Nanobody mutations at the surface of an alphaproteobacterial protein

The surface covered by this nanobody consisted mostly of β-strands, bordered by loops and a short stretch of helix, on a surface antigen domain-containing protein from Alphaproteobacteria. All structures and binding effects described here were computed, and only experiments could confirm them.

Target sequence: MSDEPALGSSDEAIASRNLQQALEKSLSGESLRWQNPSNGTSGTVTPVSTWKTANGTYCRSYRERITLGSGESVRRNGVACRSPEAVWRAT

Starting nanobody sequence: EVQLVESGGGVVQPGGSLRLSCAASGFTFSSYHMSWVRQAPGKGPEWVSWINEDGSNKFYADSVKGRFTISRDNSKNTLYLQMNSLRPEDTALYYCARDLLTIDDADEAYSSQGTLVTVSS

Backbone model:
């Protein structure tokens, strides 16, 4: 069984904070970069598409490009929708 | 007020094709990026495809690459999705959405019903 390169819990925490900021504030196509100084991992998140559902909820698609400290690349895509508390929740 | 009217859905067998249309009104269609989004029963929305204002750039979710083609005709204010090699997992309500550069604070009226695609043998 082949393991995909995995982010550690500290990487995931930083990436999650970065995602919340990007989805809330960045324009589509703008990358927001993050780094984990403890292990050399870095990444960007880029909102791709933004739409409003019929019930008024905003949703955005995004892509992440992550470079591990080893130099390996990880790409992730997702969709998140904004709650009334201004928290973006992955779907 | 923004209105998007989807059509072209239906019931089709696996391996079949459908072409969805989205007629837009209430905004300057040629000034906006557009997306197709789908939502299977009991699941959250899944972004499918995106196209820029003049159609020169297009992106697709990995799950549909090579099978679906997004296009637009700005003279007709219409967005299209050509869906080929359909699979049961493509079963969903499909809707088009005006793509925004960011969330905005304007409370625009919005109307979209979607069009249902059912892929079953």
């Amino acid at each position: 069984m082949s393991d995909e390169p995995a982010l550690g819990s500290s990487d995931e925490a930083i990436a999650s904070r970065n995602l919340q900021q990007a989805l809330e504030k960045s324009l589509s196509g703008e990358s927001l970069r993050w780094q984990n100084p403890s292990n050399g991992t870095s990444g960007t998140v880029t909102p791709v598409s933004t739409w409003k559902t019929a019930n008024g909820t905003y949703c955005r698609s995004y892509r992440e490009r992550i470079t591990l400290g080893s130099g390996e690349s990880v790409r992730r895509n997702g969709v998140a929708c904004r709650s009334p508390e201004a928290v973006w929740r992955a779907t | 007020e923004v209105q998007l009217v989807e059509s072209g859905g239906g019931v089709v067998q696996p391996g079949g094709s459908l072409r969805l249309s989205c007629a837009a009104s209430g905004f300057t269609f040629s000034s906006y990026h557009m997306s197709w989004v789908r939502q299977a029963p009991g699941k959250g929305p899944e972004w499918v495809s995106w196209i820029n204002e003049d159609g020169s750039n297009k992106f697709y979710a990995d799950s549909v690459k090579g099978r679906f083609t997004i296009s637009r005709d700005n003279s007709k204010n219409t967005l299209y999705l050509q869906m080929n090699s359909l699979r049961p997992e493509d079963t969903a309500l499909y809707y088009c959405a005006r793509d925004l550069l960011t969330i905005d604070d304007a409370d625009e009226a919005y109307s979209s019903q979607g069009t249902l695609v059912t892929v079953s043998s």

Residues were numbered sequentially along each chain, without an antibody scheme. At the start, the nanobody's V37, W47 and A97 gathered around target W51. In its CDR3 loop, D99, L100 and L101 hydrogen-bonded to a patch formed by target S28, S49, T50 and R60, while I103 lay against target Y58, R82 and W88. Each variant was made from the best design so far, called the baseline, and all mutations were in the nanobody.

The variant carrying S31G, T102D, D104E and A106G was predicted to bind about as well as the starting design, which remained the baseline. Positions 31 and 104 had no steady target contact before or after. Aspartate at 102 rested against target L27 as threonine had, and G106 only grazed target K52 and Y58. Nanobody A109 gained contact with target K52, while L100 lost a backbone hydrogen bond to target T50.

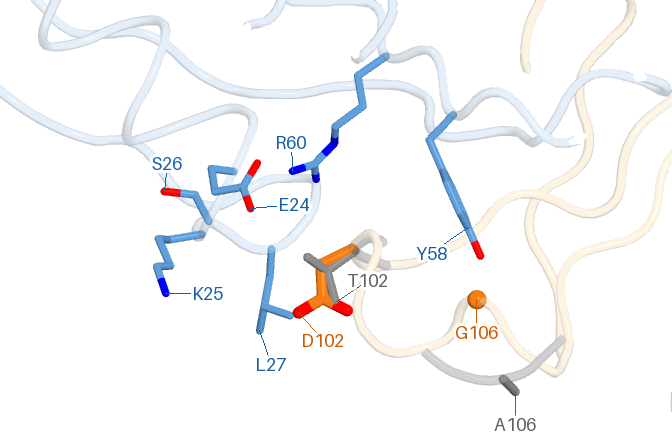
T102D and A106G are shown with target S26, L27, Y58 and R60, with old side chains in gray, new ones in orange and target residues in blue. Dashes in these pictures mark polar contacts in a single prediction; a bond that most other predictions lack is treated as absent in the text.

L100F alone was predicted to stabilize the complex and became the baseline. Phenylalanine kept the backbone hydrogen bonds to target S28 and T50 but lost leucine's packing against T50 and Y58, and nanobody A106 now met Y58. These contacts did not clearly explain the gain, although the larger ring may have helped shape the loop.

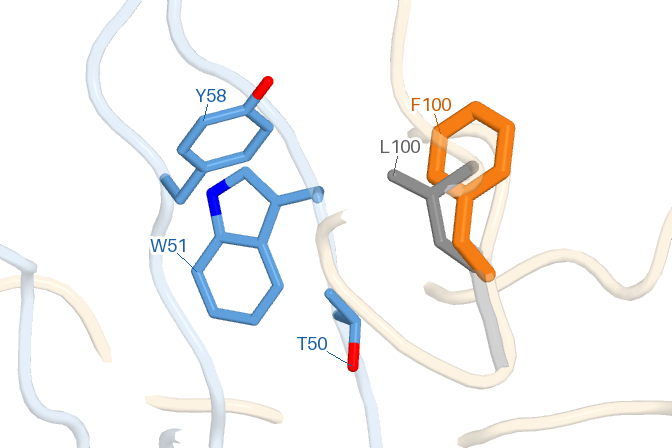
L100F is shown with target T50, W51 and Y58.

With R98N and I103N, the nanobody was predicted to bind far worse, and neither mutation was kept. No reliable bound arrangement emerged. R98 had only brushed target T50 and W51, whereas I103 had lain against Y58, R82 and W88. A polar amide would plausibly suit that largely aromatic patch poorly, though the two mutations were not separated.

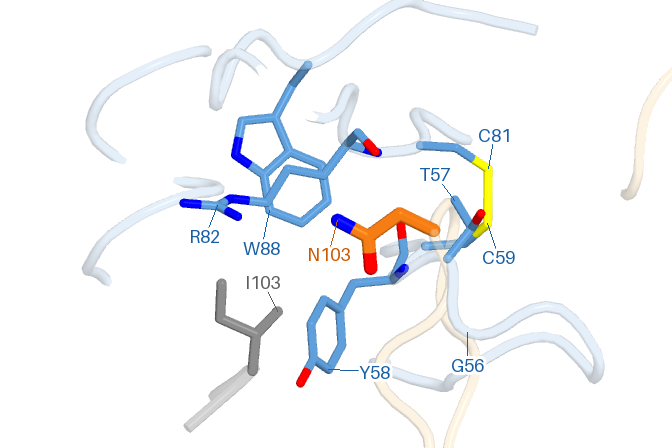
I103N is laid onto the earlier design's pose, with target Y58, R82 and W88.

Combining W50M, R98K, D107E and E108W was predicted to destabilize the complex greatly, so the baseline stood. The variant could not be placed on the target with confidence. All the replaced residues had made only marginal contact: W50 with target V48, R98 with target T50 and W51, and the two acids with target K52. Such light contacts did not account for so large a loss.

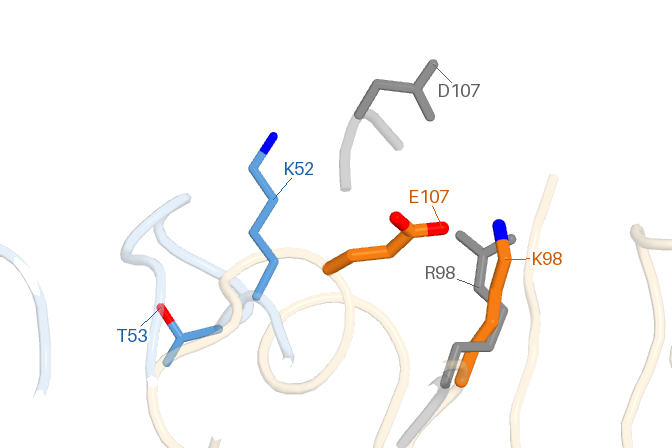
D107E and R98K are overlaid on the earlier design's pose, with target K52 and T53.

F100S was predicted to bind worse and was dropped. Serine preserved the backbone hydrogen bonds to target T50 but lost the one to S28. Elsewhere, nanobody W50 settled against target V48 and S49, while W47 lost its packing on S49. Since the bonds at position 100 came from the main chain, a bulky side chain there may have served to hold the backbone in place.

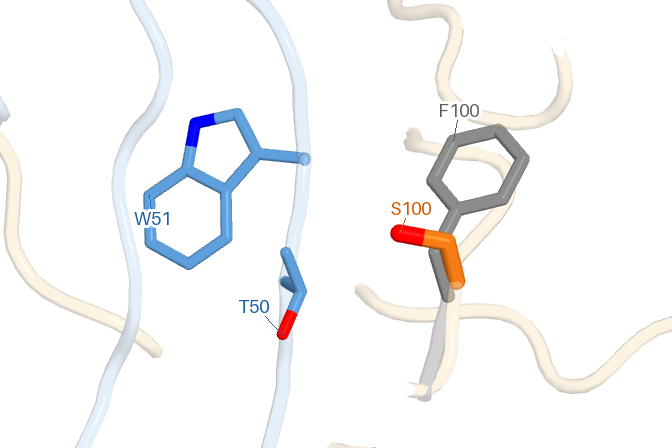
F100S is shown with target T50 and W51.

The pair W50L and T102R was predicted to bind better, and both were carried forward. Leucine at 50 skimmed target V48 as tryptophan had, and arginine at 102 kept the contact with target L27, presumably through the hydrocarbon part of its long side chain. With the contacts essentially unchanged, the source of the gain remained unclear.

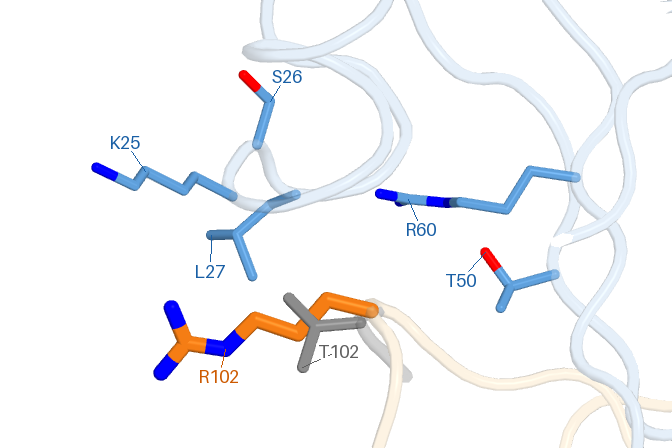
T102R appears with target S26, L27 and R60.

L101G with I103V was predicted to destabilize the complex severely and was discarded. Glycine retained the main-chain pairing with target S28 and the bond to R60 but lost another bond to S28. Valine, one carbon smaller than isoleucine, still reached target Y58 and W88 but no longer R82. Hydrogen bonds from nanobody D99 to target S49 and from F100 to target T50 also disappeared. A more flexible loop and a less fully covered patch could both have contributed.

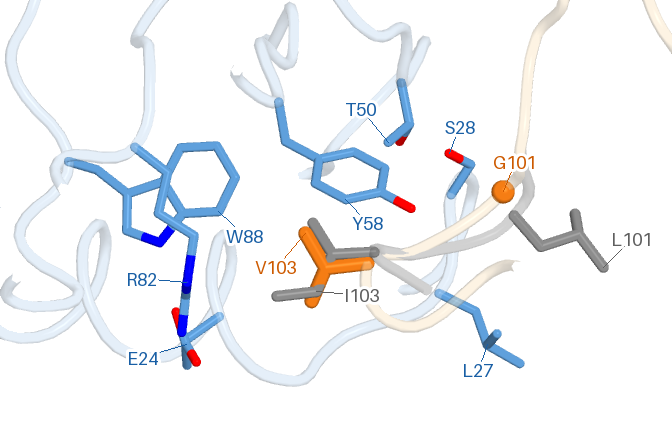
L101G and I103V are shown with target S28, Y58, R82 and W88.

The D99S and L101I variant was predicted to bind much worse, leaving the baseline unchanged. It had no dependable position on the target. D99 had nestled against target S49 and T50 and hydrogen-bonded to both, and the L101 backbone had bonded to target S28 and R60. Serine may have been too short to stand in for aspartate, or β-branched isoleucine may have strained the backbone.

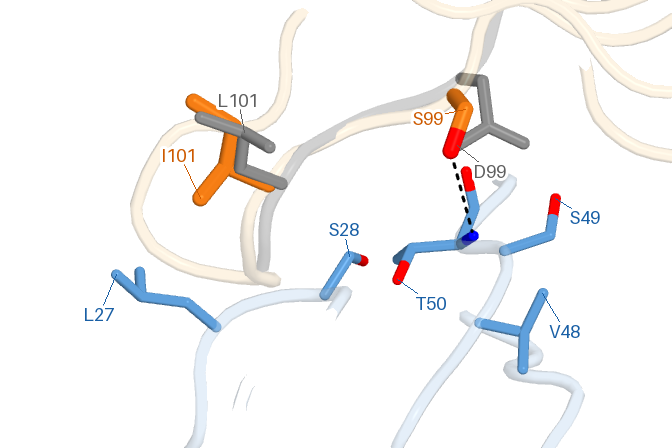
L101I and D99S are shown with target S28, S49 and T50.

Together, I103G, D104F, A106G and Y110W were predicted to destabilize the complex greatly, and none was retained. The binding geometry became uncertain. Glycine at 103 removed the side chain that had covered target Y58, R82 and W88. The backbones of D104 and A106 had bonded to target Y58 and K52, respectively, and Y110 had lain along target K52, T53 and A54, so several footholds were probably disturbed at once.

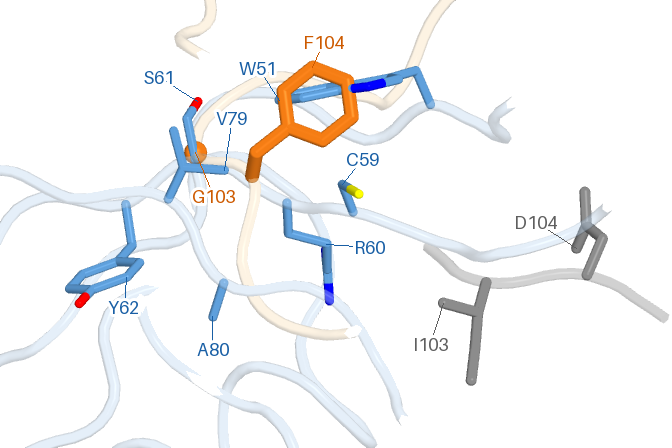
I103G and D104F are laid onto the earlier design's pose, with target W51, R60, S61 and V79.

The variant with L50V, N57S, R98Q and A109G was predicted to bind better and became the baseline. The new residues did little directly: V50 and S57 had no steady target contact, Q98 brushed target T50 and W51, and G109 grazed target K52. Elsewhere, hydrogen bonds formed from nanobody P45, D62 and Y95 to target T91, N77 and W51, respectively. D99 lost its bond to target S49, and F100 and Y110 lost packing against target T50 and T53. The framework may have settled more favorably, but no single mutation could be credited.

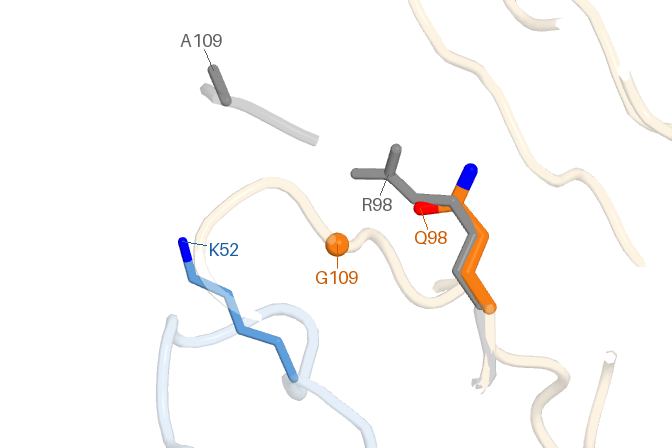
R98Q and A109G are shown with target K52.

Introducing S35G, D99R, L101P and G109N gave a variant predicted to bind far worse, and it was set aside. No convincing complex was obtained. Positions 35 and 109 had hardly met the target, making the other mutations likelier causes. Arginine put a long, positive side chain where D99 had fitted against target S49 and T50. Proline removed the backbone NH of a residue whose main chain had bonded to target S28 and R60.

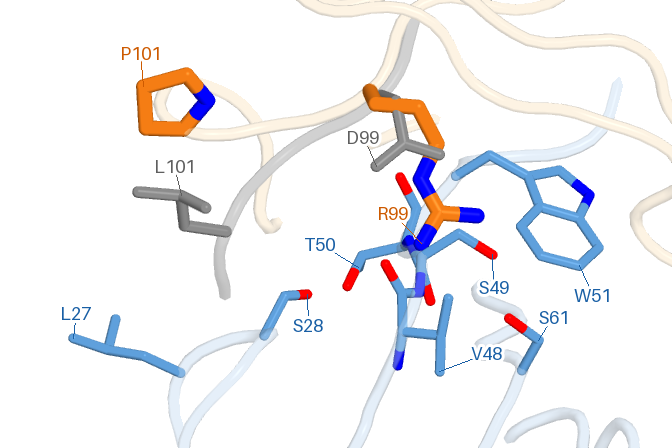
L101P and D99R are overlaid on the earlier design's pose, with target S28, S49 and T50.

Q98R, F100L, R102T and I103L were predicted to destabilize the complex markedly and were not adopted. The first three restored starting residues. Contacts at the mutated sites largely survived, with L103 still against target Y58, R82 and W88. Farther along the nanobody, however, A106 left target Y58, D107 lost its backbone bond to target K52, and S111 left target T53. Undoing earlier changes and altering the branching at 103 may each have shifted the loop.

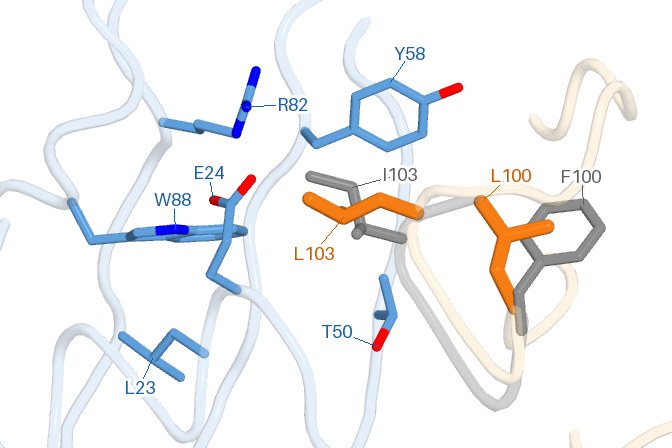
I103L and F100L appear with target T50, Y58, R82 and W88.

A106D was predicted to leave binding essentially unchanged, and the baseline kept alanine. Aspartate gave up alanine's contact with target Y58, while nanobody D107 lost its bond to Y58 and S111 its packing against target T53. In apparent compensation, the D104 backbone bonded to target Y58, D99 regained its bond to target S49, and F100 rested against target T50.

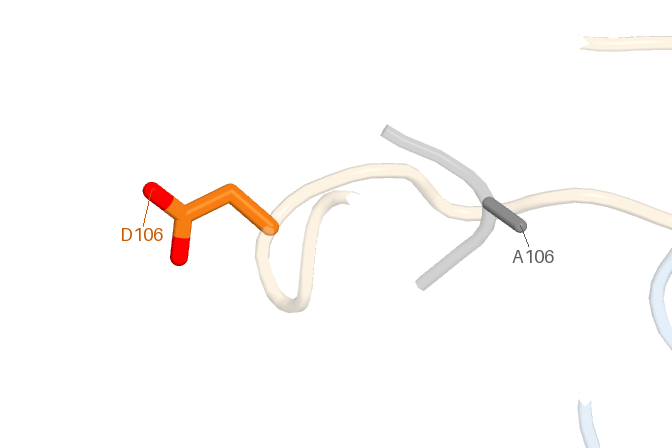
A106D is shown with the old binder laid onto the new pose and no target residue close enough to draw.

With D99G and I103F, the nanobody was predicted to bind much worse, so the baseline stayed. Its placement on the target was unresolved. Glycine removed the carboxylate that had bonded to the backbone of target T50, and phenylalanine may have been too bulky for isoleucine's place against target Y58, R82 and W88. Either could have caused the loss.

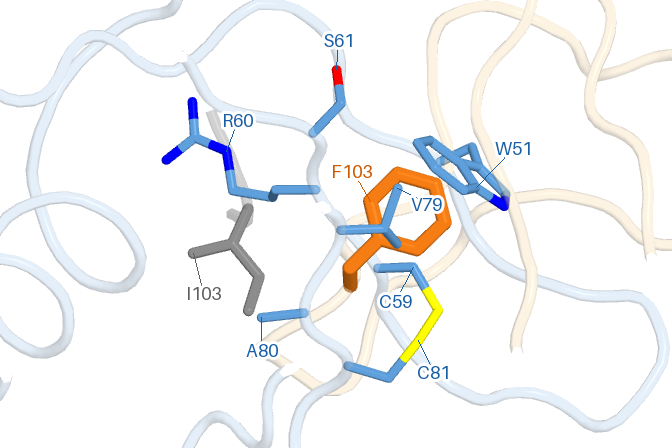
I103F is laid onto the earlier design's pose, with target W51, R60, S61 and V79.

The combination of D99H, F100Q, L101W and D107Y was predicted to destabilize the complex severely and was dropped. It yielded no trustworthy bound structure. The mutations replaced the whole stretch that had bonded to target S28, T50 and R60, along with the aspartate that had linked to target K52 and Y58. Larger rings may have crowded these sites, though individual effects could not be distinguished.

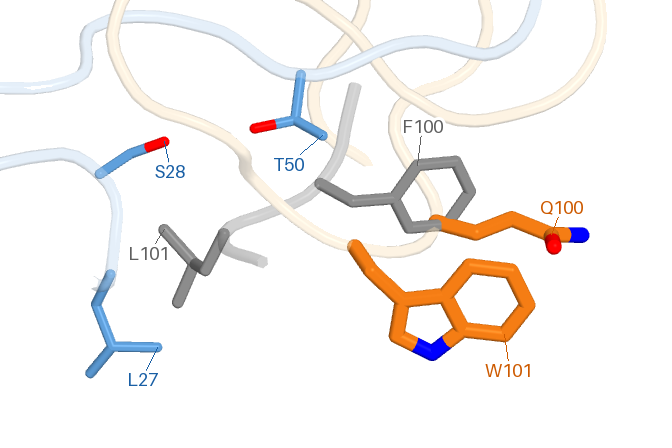
L101W and F100Q are overlaid on the earlier design's pose, with target L27, S28 and T50.

The variant bearing Q98R, F100W, L101D and D107E was predicted to bind far worse and was not kept. W100 and D101 maintained the backbone bonds to target T50, S28 and R60, and position 98 remained marginal. E107, however, lost aspartate's bonds to target K52 and Y58. Nanobody Y95 also parted from target W51 and S111 lost its bond to target K52, while F59 gained contact with target V48. Preserving the central backbone bonds was apparently not enough.

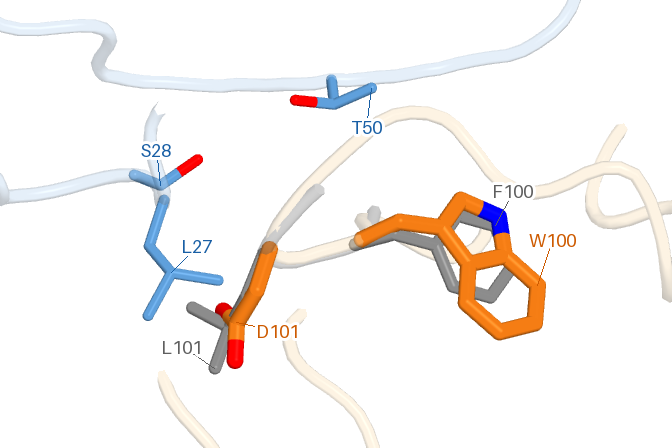
L101D and F100W are shown with target L27, S28 and T50.

The best design overall carried W50V, N57S, R98Q, L100F, T102R and A109G, and it was predicted to bind far better than the starting nanobody.

Final nanobody sequence: EVQLVESGGGVVQPGGSLRLSCAASGFTFSSYHMSWVRQAPGKGPEWVSVINEDGSSKFYADSVKGRFTISRDNSKNTLYLQMNSLRPEDTALYYCAQDFLRIDDADEGYSSQGTLVTVSS

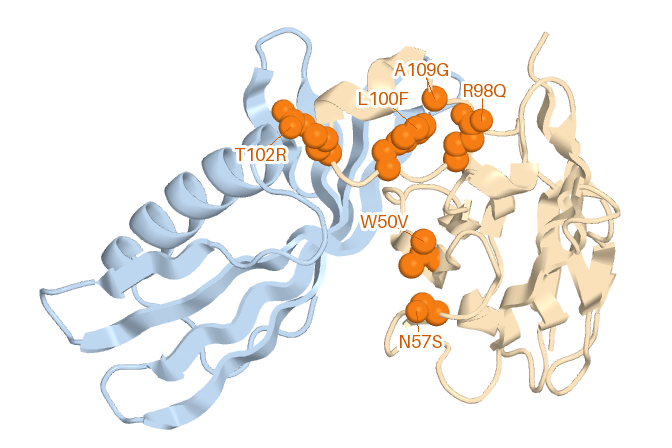
The whole final complex is shown with the target in pale blue, the nanobody in pale orange and side chains that differ from the start as orange spheres.

For this target, the predictions favored a nanobody that surrounded target W51 with nonpolar and aromatic side chains (V37, W47, Y95 and A97) and paired the backbone at 100 and 101 with target T50 and S28. Phenylalanine at 100 had the clearest support, outperforming leucine and serine in single mutations. The favored loop also kept a short acid at 99 against target S49 and T50, leucine at 101, isoleucine at 103 against target Y58, R82 and W88, and aspartate at 107 beside target K52 and Y58.

The predictions argued against replacing D99, L101, I103 or D107, even with similar residues. Every variant that did so was predicted to bind far worse, although none changed one of these positions alone. There was more freedom at nanobody position 102, where threonine, aspartate and arginine all met target L27, and at 106. Smaller aliphatic residues at 50, serine at 57, glutamine at 98 and glycine at 109 were favored as parts of combinations that left the central loop anchors in place.